# Designing a minibinder against a Flavobacterium DUF4468 domain-containing protein

The target was a DUF4468 domain-containing protein from Flavobacterium.

Target sequence: MKRILISALLILSLCGYGQRLNVLPKDENGKVHFTKIIESNNLSQEQTYNKSKLFFINNFNSVKDVIELDDKENRTIIGKGHTILNIQKGKYTTPVPLSFFIKIESKNNKCKVDIYNLIYNNGTFAETFFSEYNEARYINANVKNKLIMESYRDQTLEKIAFIESKIKEELNKN

Starting binder: MSLAEKLRFRFEELKEYAKEKGFTKEEAEKAFKKLIKIMNSIIGLTEEEKKVIEELEKLYKKYVEKL

The two are predicted to dock like this:
């Protein structure tokens, strides 16, 4: 009993410390991948699908430039979007685009949202990198660079939560 | 730097790069269309930011036309 409780406390401590290891959730292939089930409360699959399409229409300047696949048969939409991170570099804050794919699979009363293929654009024209690259280099980075990489993670989490909130908002509109 | 300022800055950077590399009309049009497509795919743009993108789309067409 005491040994199990001590082990559980040590595991919980490592989980808390792990949140500071600059990692994001991943799929089975080790790629950064966010998955969430969002309830659409009493909407049919077709109604949920129509709301997911409205999410794209209402939250992007041009839905034509975002939609990659609209599979009406499977009630599934895949889009490619961007969001802007505000990355702290010392006393300065720099806007950094993050590109992502978003897949919304609609069902009765819910949808599954997958956000994946995260790529940061840290510069003019040519400096892009996958989110996994930022994680892979974290442990050997100096203190200044670790703080910047933590800002990337924290801003990524904030923007993912924002995207998920806009989908939820659309699903719950009258 | 605001997102509106960043959008304008990236537009000017591409224009300067196209001049330096001697882009053809076709190359310039492809590059600016791609930039505008990226801008139009940003989630949650304000009305000011949308107007900036519209302005930049007009400006690039004038620039490409002169090439």
């Amino acid at each position: 009993m005491k040994r199990i409780l001590i082990s559980a406390l040590l595991i919980l401590s490592l989980c808390g410390y792990g949140q500071r290891l600059n990692v994001l959730p991943k799929d089975e292939n080790g790629k950064v991948h966010f998955t969430k089930i969002i309830e659409s409360n009493n909407l049919s699959q077709e109604q949920t699908y129509n709301k997911s399409k409205l999410f794209f229409i209402n939250n992007f300047n041009s839905v034509k430039d975002v939609i990659e696949l609209d599979d009406k048969e499977n009630r599934t939409i895949i889009g490619k979007g961007h969001t802007i991170l505000n990355i702290q570099k010392g006393k300065y804050t720099t806007p950094v685009p993050l590109s992502f794919f978003i897949k919304i699979e609609s069902k009765n009363n819910k949808c599954k949202v997958d956000i994946y293929n995260l790529i940061y654009n840290n510069g003019t024209f040519a400096e892009t990198f996958f989110s996994e690259y930022n994680e892979a280099r974290y442990i050997n980075a100096n203190v200044k660079n670790k703080l910047i990489m933590e800002s990337y993670r924290d801003q990524t989490l904030e923007k993912i939560a924002f995207i998920e909130s806009k989908i939820k908002e659309e699903l719950n509109k009258n | 730097m605001s997102l509106a300022e960043k959008l304008r800055f990236r537009f000017e950077e591409l224009k300067e790069y196209a001049k330096e590399k001697g882009f053809t009309k076709e190359e310039a049009e492809k590059a600016f269309k791609k930039l505008i497509k990226i801008m139009n795919s940003i989630i949650g743009l304000t009305e000011e930011e949308k107007k900036v993108i519209e302005e930049l789309e007009k400006l690039y067409k004038k620039y490409v036309e002169k090439l």

Every structure and every verdict on binding here came from computation, not from experiment.

## Helix 1 and the turn out of helix 2

Trial 1 made the binder substitution E13M, and predicted binding was essentially unchanged. E13, in helix 1, had rested against target F125, whereas methionine found no lasting partner. That contact apparently mattered little, and the starting design stayed in place.

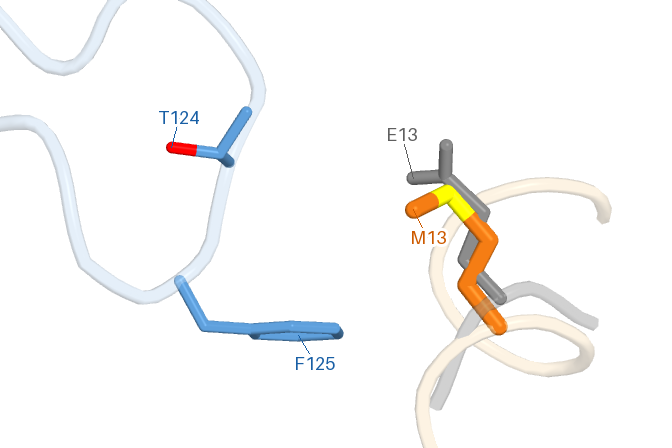
E13M near target T124 and F125, with the old side chain in gray, the new one in orange and target residues in blue. The close-ups each come from a single predicted structure, whose polar contacts are dashed; the text counts only contacts that most of the models share.

Trial 2 combined E13P+S41Q and ranked worse. Binder S41, at the end of helix 2, had hydrogen-bonded to target H82 through both backbone and side chain. Glutamine preserved those bonds and reached target D65, K80 and G81, but the neighboring binder N40 lost its backbone bond to target S62. Proline gave up target F125, and binder L3 and K6 lost their packing on target I84 and P95. A proline-distorted helix and crowding at position 41 were both plausible causes, and neither substitution was kept.

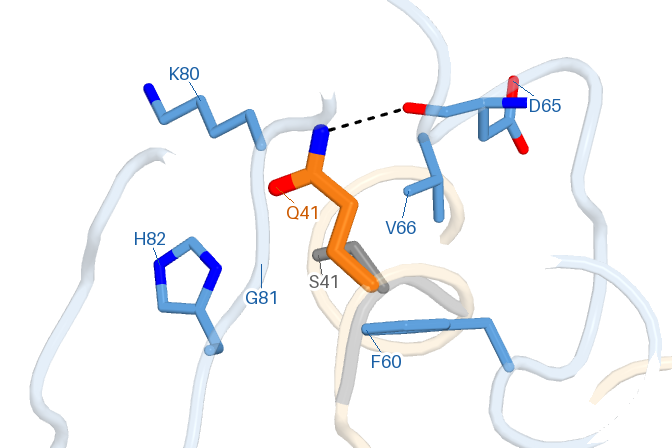
S41Q with target D65, K80, G81 and H82.

In trial 3, I43L was predicted to bind worse. Binder I43, in the loop after helix 2, sat among target F55, N59, F60, T83, F162 and I163, with its backbone bonded to H82. Leucine held that bond but lost F55, N59 and T83, while binder L3 and I42 came off target I84. The two side chains are isomers, so this largely hydrophobic pocket seemed sensitive to shape. Isoleucine stayed.

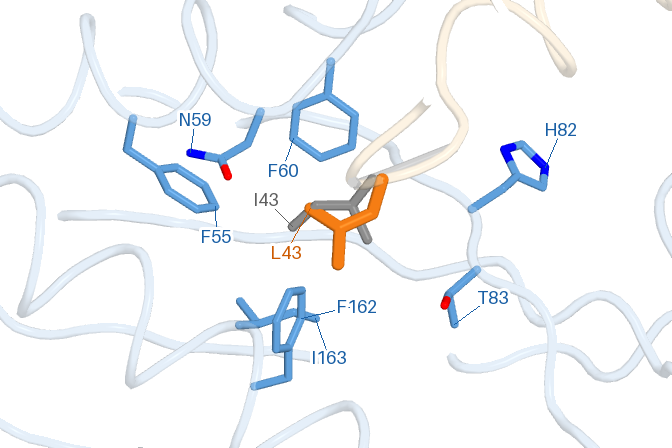
I43L among target F55, N59, F60, T83, F162 and I163.

Trial 4, S41V, was inferior by the score. Valine packed against target D65, V66 and G81 and retained the backbone bond to H82, but it had no hydroxyl for the side-chain bond. Binder N40 also lost its hold on target D65. A small polar residue appeared to suit this tight spot, so serine remained.

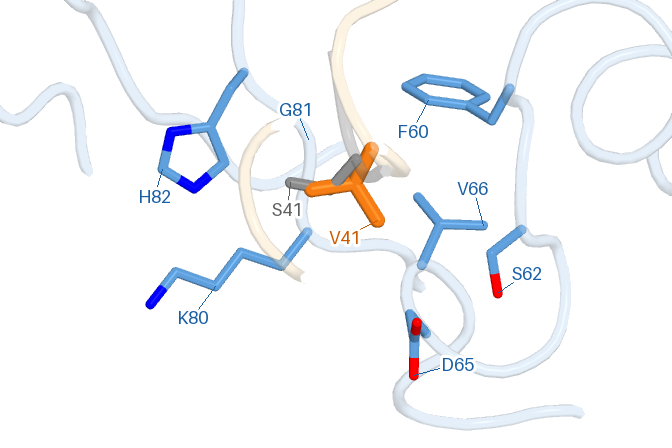
S41V beside target D65, V66, G81 and H82.

## The proline patch and the flanks of the loop

Trial 5 introduced R10L, which was expected to enhance affinity. The arginine in binder helix 1 had only grazed target P97, N121, G123 and F125. Leucine settled onto P95 and P97, and a compact nonpolar side chain probably matched those proline rings better than a long, charged one. Binder M1 also gained target P95, and K6 gained I84 and N86, although N40 lost its packing on S62 and its contacts with D65. The R10L variant became the best design so far.

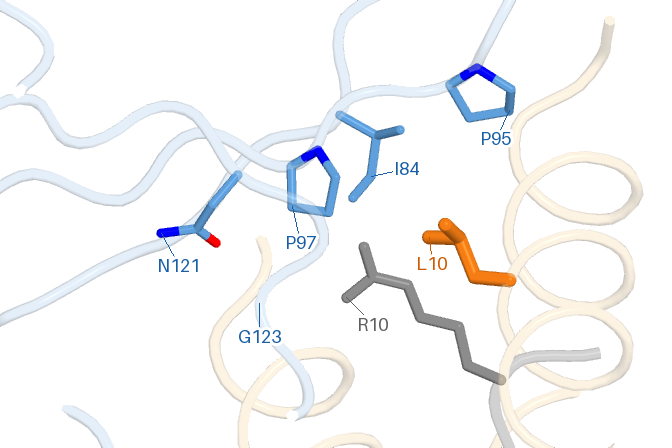
R10L with target I84, P95, P97, N121 and G123.

With L45Y, in trial 6, predicted binding was weaker. The leucine in the binder loop had only brushed target N61. Tyrosine lay against N59, F60 and N61, but binder K50 in helix 3 lost its own contact with N61. The ring may have displaced a useful neighbor, and it was not adopted despite its wider reach.

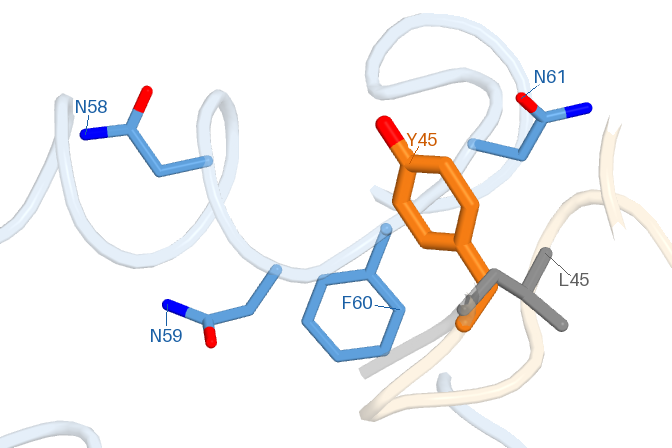
L45Y next to target N59, F60 and N61.

Trial 7 paired I38L+N40D in helix 2 and ranked about level with the best design so far. Leucine maintained the packing on target H82 and added P97. Aspartate still hydrogen-bonded to target N61 and the S62 backbone, though the backbone bond to N61 disappeared. Elsewhere, binder K6 gained a bond to the backbone of target I84. Both substitutions may have been tolerated, or their effects may have canceled. Neither was carried forward.

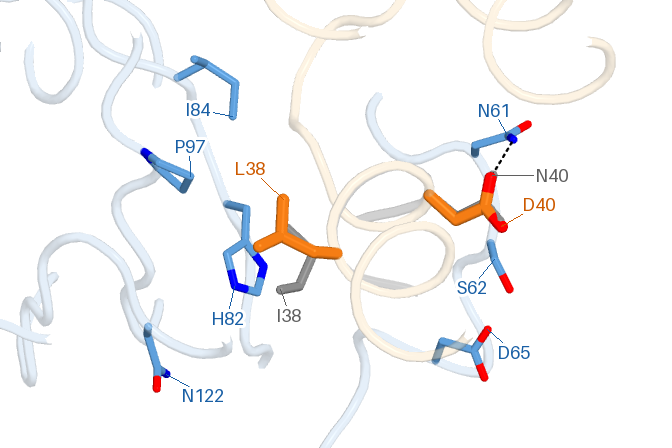
I38L+N40D with target N61, S62, D65, H82 and P97.

Trial 8, I38A+I43L, was predicted to bind far worse and was dropped. Alanine still touched target H82, though with much less surface to offer. Leucine at binder position 43 retained the pocket contacts and added target N59. The contacts alone did not explain so large a decline, and this trial could not divide it between the substitutions.

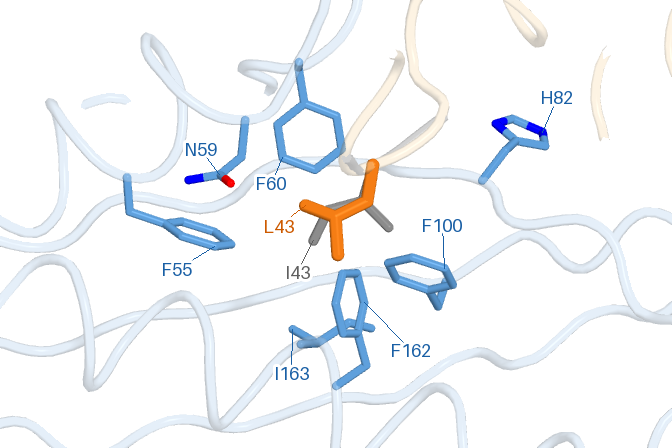
I43L, from the I38A+I43L pair, with target F55, N59, F60, F162 and I163.

In trial 9, L35I ranked worse. Neither residue at this helix 2 position made steady contact with the target, yet binder L10 lost its packing on target P95. The effect was presumably indirect, with the β-branched isoleucine perhaps shifting how the binder's helices fitted together. L35 was retained.

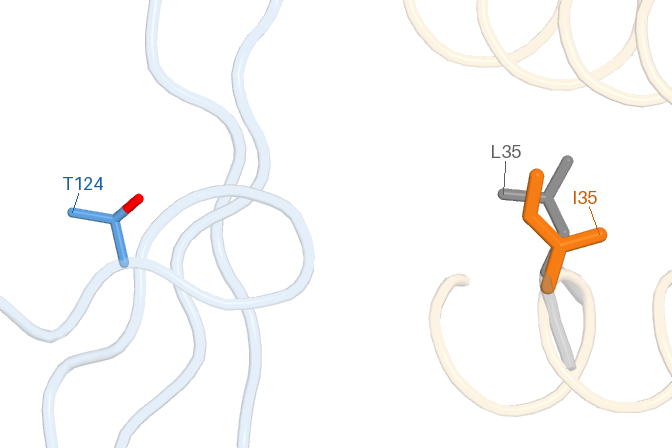
L35I with target T124.

## The loop and the surface around target H82

Trial 10 tested I43L alone, now on the R10L background, and it was expected to reduce affinity. Leucine held target F55, F60, F162, I163 and the H82 backbone bond, and added N59. Lost contacts therefore could not be the general explanation for leucine's showing, and a poorer fit in the pocket seemed more likely. The decline was smaller than in trial 8, which suggested that I38A had carried a cost of its own. I43 stayed.

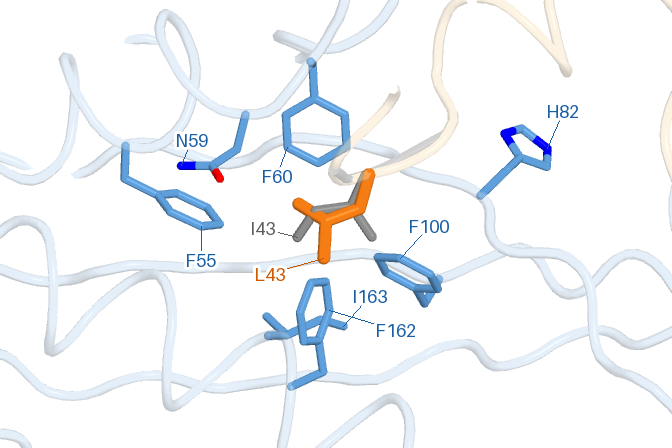
I43L with target F55, N59, F60, H82, F162 and I163.

Trial 11 made G44A, and the design was inferior by the score. Binder G44 formed a backbone hydrogen bond with target N59, which alanine preserved while also touching F162. Glycine can adopt backbone angles that strain other residues, and the loop may have depended on that freedom. The glycine was kept.

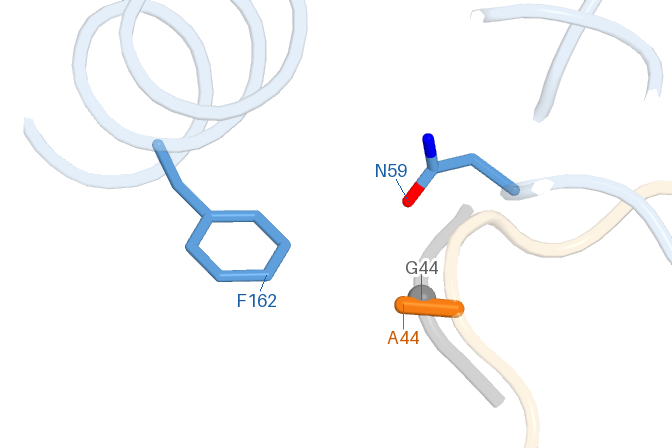
G44A beside target N59 and F162.

For I38E, in trial 12, predicted binding was far weaker. Glutamate still lay against target H82, and binder I43 even gained target N59, so no lost contact accounted for the result. A likely cause was the cost of partly burying a carboxylate where a hydrocarbon side chain had been. The substitution was discarded.

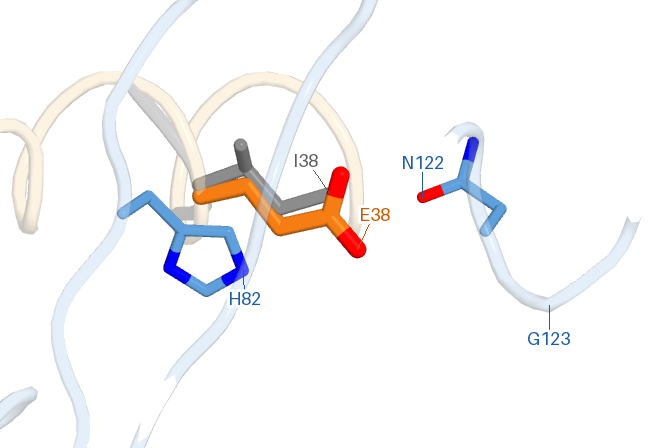
I38E near target H82, N122 and G123.

Trial 13, I42F, ranked far worse and was also set aside. Binder I42, at the start of the loop, packed on target H82 and I84, and phenylalanine extended this to T83. However, binder K6 lost target N86 and L10 lost P95. The bulky ring may have wedged helix 1 away from the target's strands.

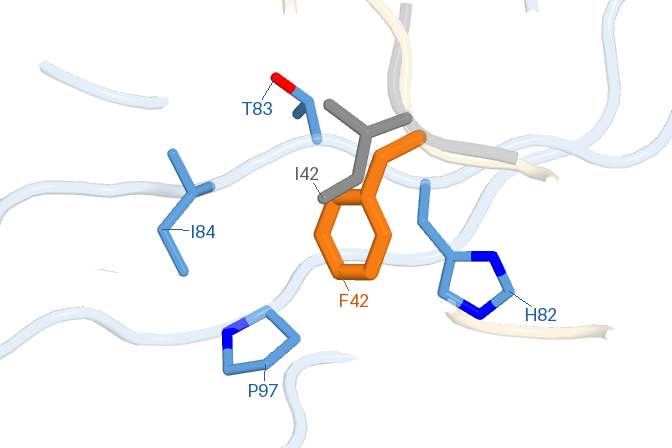
I42F with target H82, T83, I84 and P97.

## Helix 1 and the loop along the target's strands

Trial 14 brought in K6Q, which was superior by the score. Lysine had packed on target I84, N86 and P95. Glutamine maintained the packing on I84 and P95 and formed a hydrogen bond with N86, while the backbone of binder M1 gained a bond to N86 too. A neutral amide seemed a good match for an asparagine at the edge of a nonpolar patch. With K6Q added to R10L, this became the best design so far.

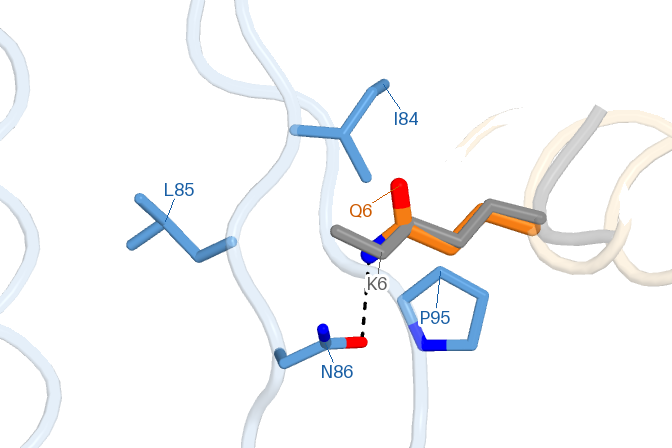
K6Q with target I84, N86 and P95.

Trial 15 combined L3A+I42V and was predicted to bind better. Both substitutions removed bulk near target I84. Alanine in helix 1 no longer reached it, while valine stayed on I84 but let go of H82. Binder N40 regained its packing on target S62. Trimming may have let the binder seat more comfortably, which would agree with the result for I42F, but neither substitution was tested alone. Both joined the best design so far.

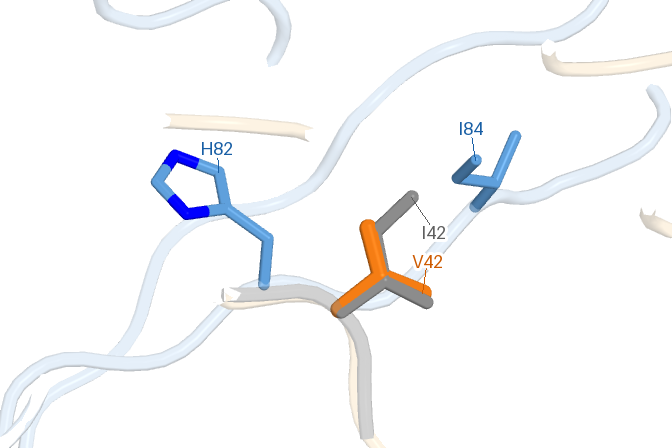
I42V, from the L3A+I42V pair, with target H82 and I84.

In trial 16, I38F+I43F was expected to reduce affinity sharply. Binder F38 kept target H82 and traded G123 for I84 and P97, while F43 added N59 and K166 to the pocket contacts. Meanwhile, binder L10 lost both target prolines and E13 lost F125. One or both rings were probably too large for helix 1 to stay seated, and the pair was rejected.

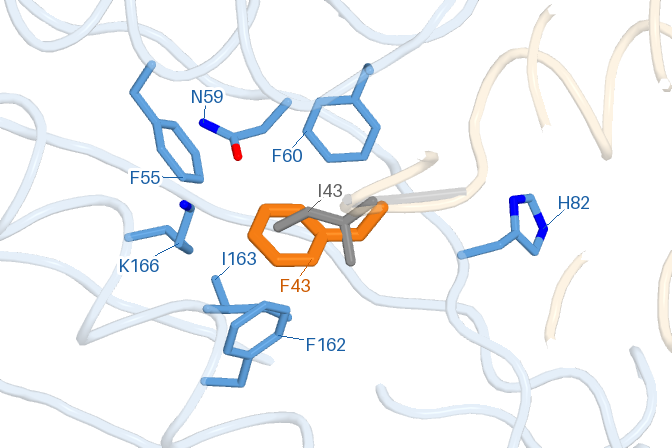
I43F, from the I38F+I43F pair, with target F55, N59, F60, F162, I163 and K166.

Trial 17, G44M, ranked far worse. Methionine preserved the backbone bond to target N59 and packed on N59, F162 and K166. Helix 1 appeared to shift, with binder M1 losing its bond to target N86, E13 and L14 leaving F125, and L14 and Y17 meeting T124. Taken with G44A, this suggested that a side chain here disturbed the loop, and a long one more so. G44 remained.

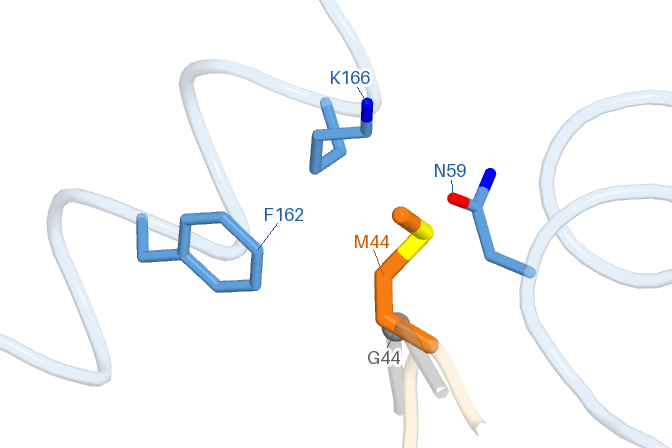
G44M beside target N59, F162 and K166.

## What the target wants from a binder

The best design overall came from trial 15 and carried L3A+K6Q+R10L+I42V. It ranked far better than the starting design, and its interface was predicted with confidence.

Final binder: MSAAEQLRFLFEELKEYAKEKGFTKEEAEKAFKKLIKIMNSVIGLTEEEKKVIEELEKLYKKYVEKL

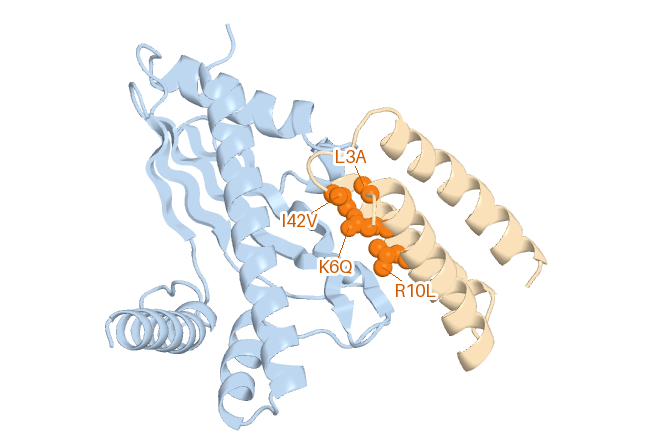
The final complex, with the target in pale blue, the binder in pale orange and the side chains that differ from the start as orange spheres.

The predictions favored an interface anchored by binder residues 40 to 44, whose backbone bonded to target N59, N61, S62 and H82. Within that stretch, they preferred a small polar serine at 41, isoleucine at 43 for the pocket of target F55, F60, F162 and I163, and glycine at 44. Position 38 appeared to need a medium-sized aliphatic residue against target H82.

On helix 1, the predictions favored leucine at 10 over target P95 and P97, and glutamine at 6 to bond with N86. Alanine at 3 and valine at 42 were favored as a pair, while the contact between binder E13 and target F125 seemed dispensable.

The things to avoid were a negative charge at 38, leucine at 43, a side chain at 44, β-branching at 35 and aromatic bulk in or beside the loop. Larger residues often touched more of the target yet ranked worse, frequently as contacts elsewhere slipped away.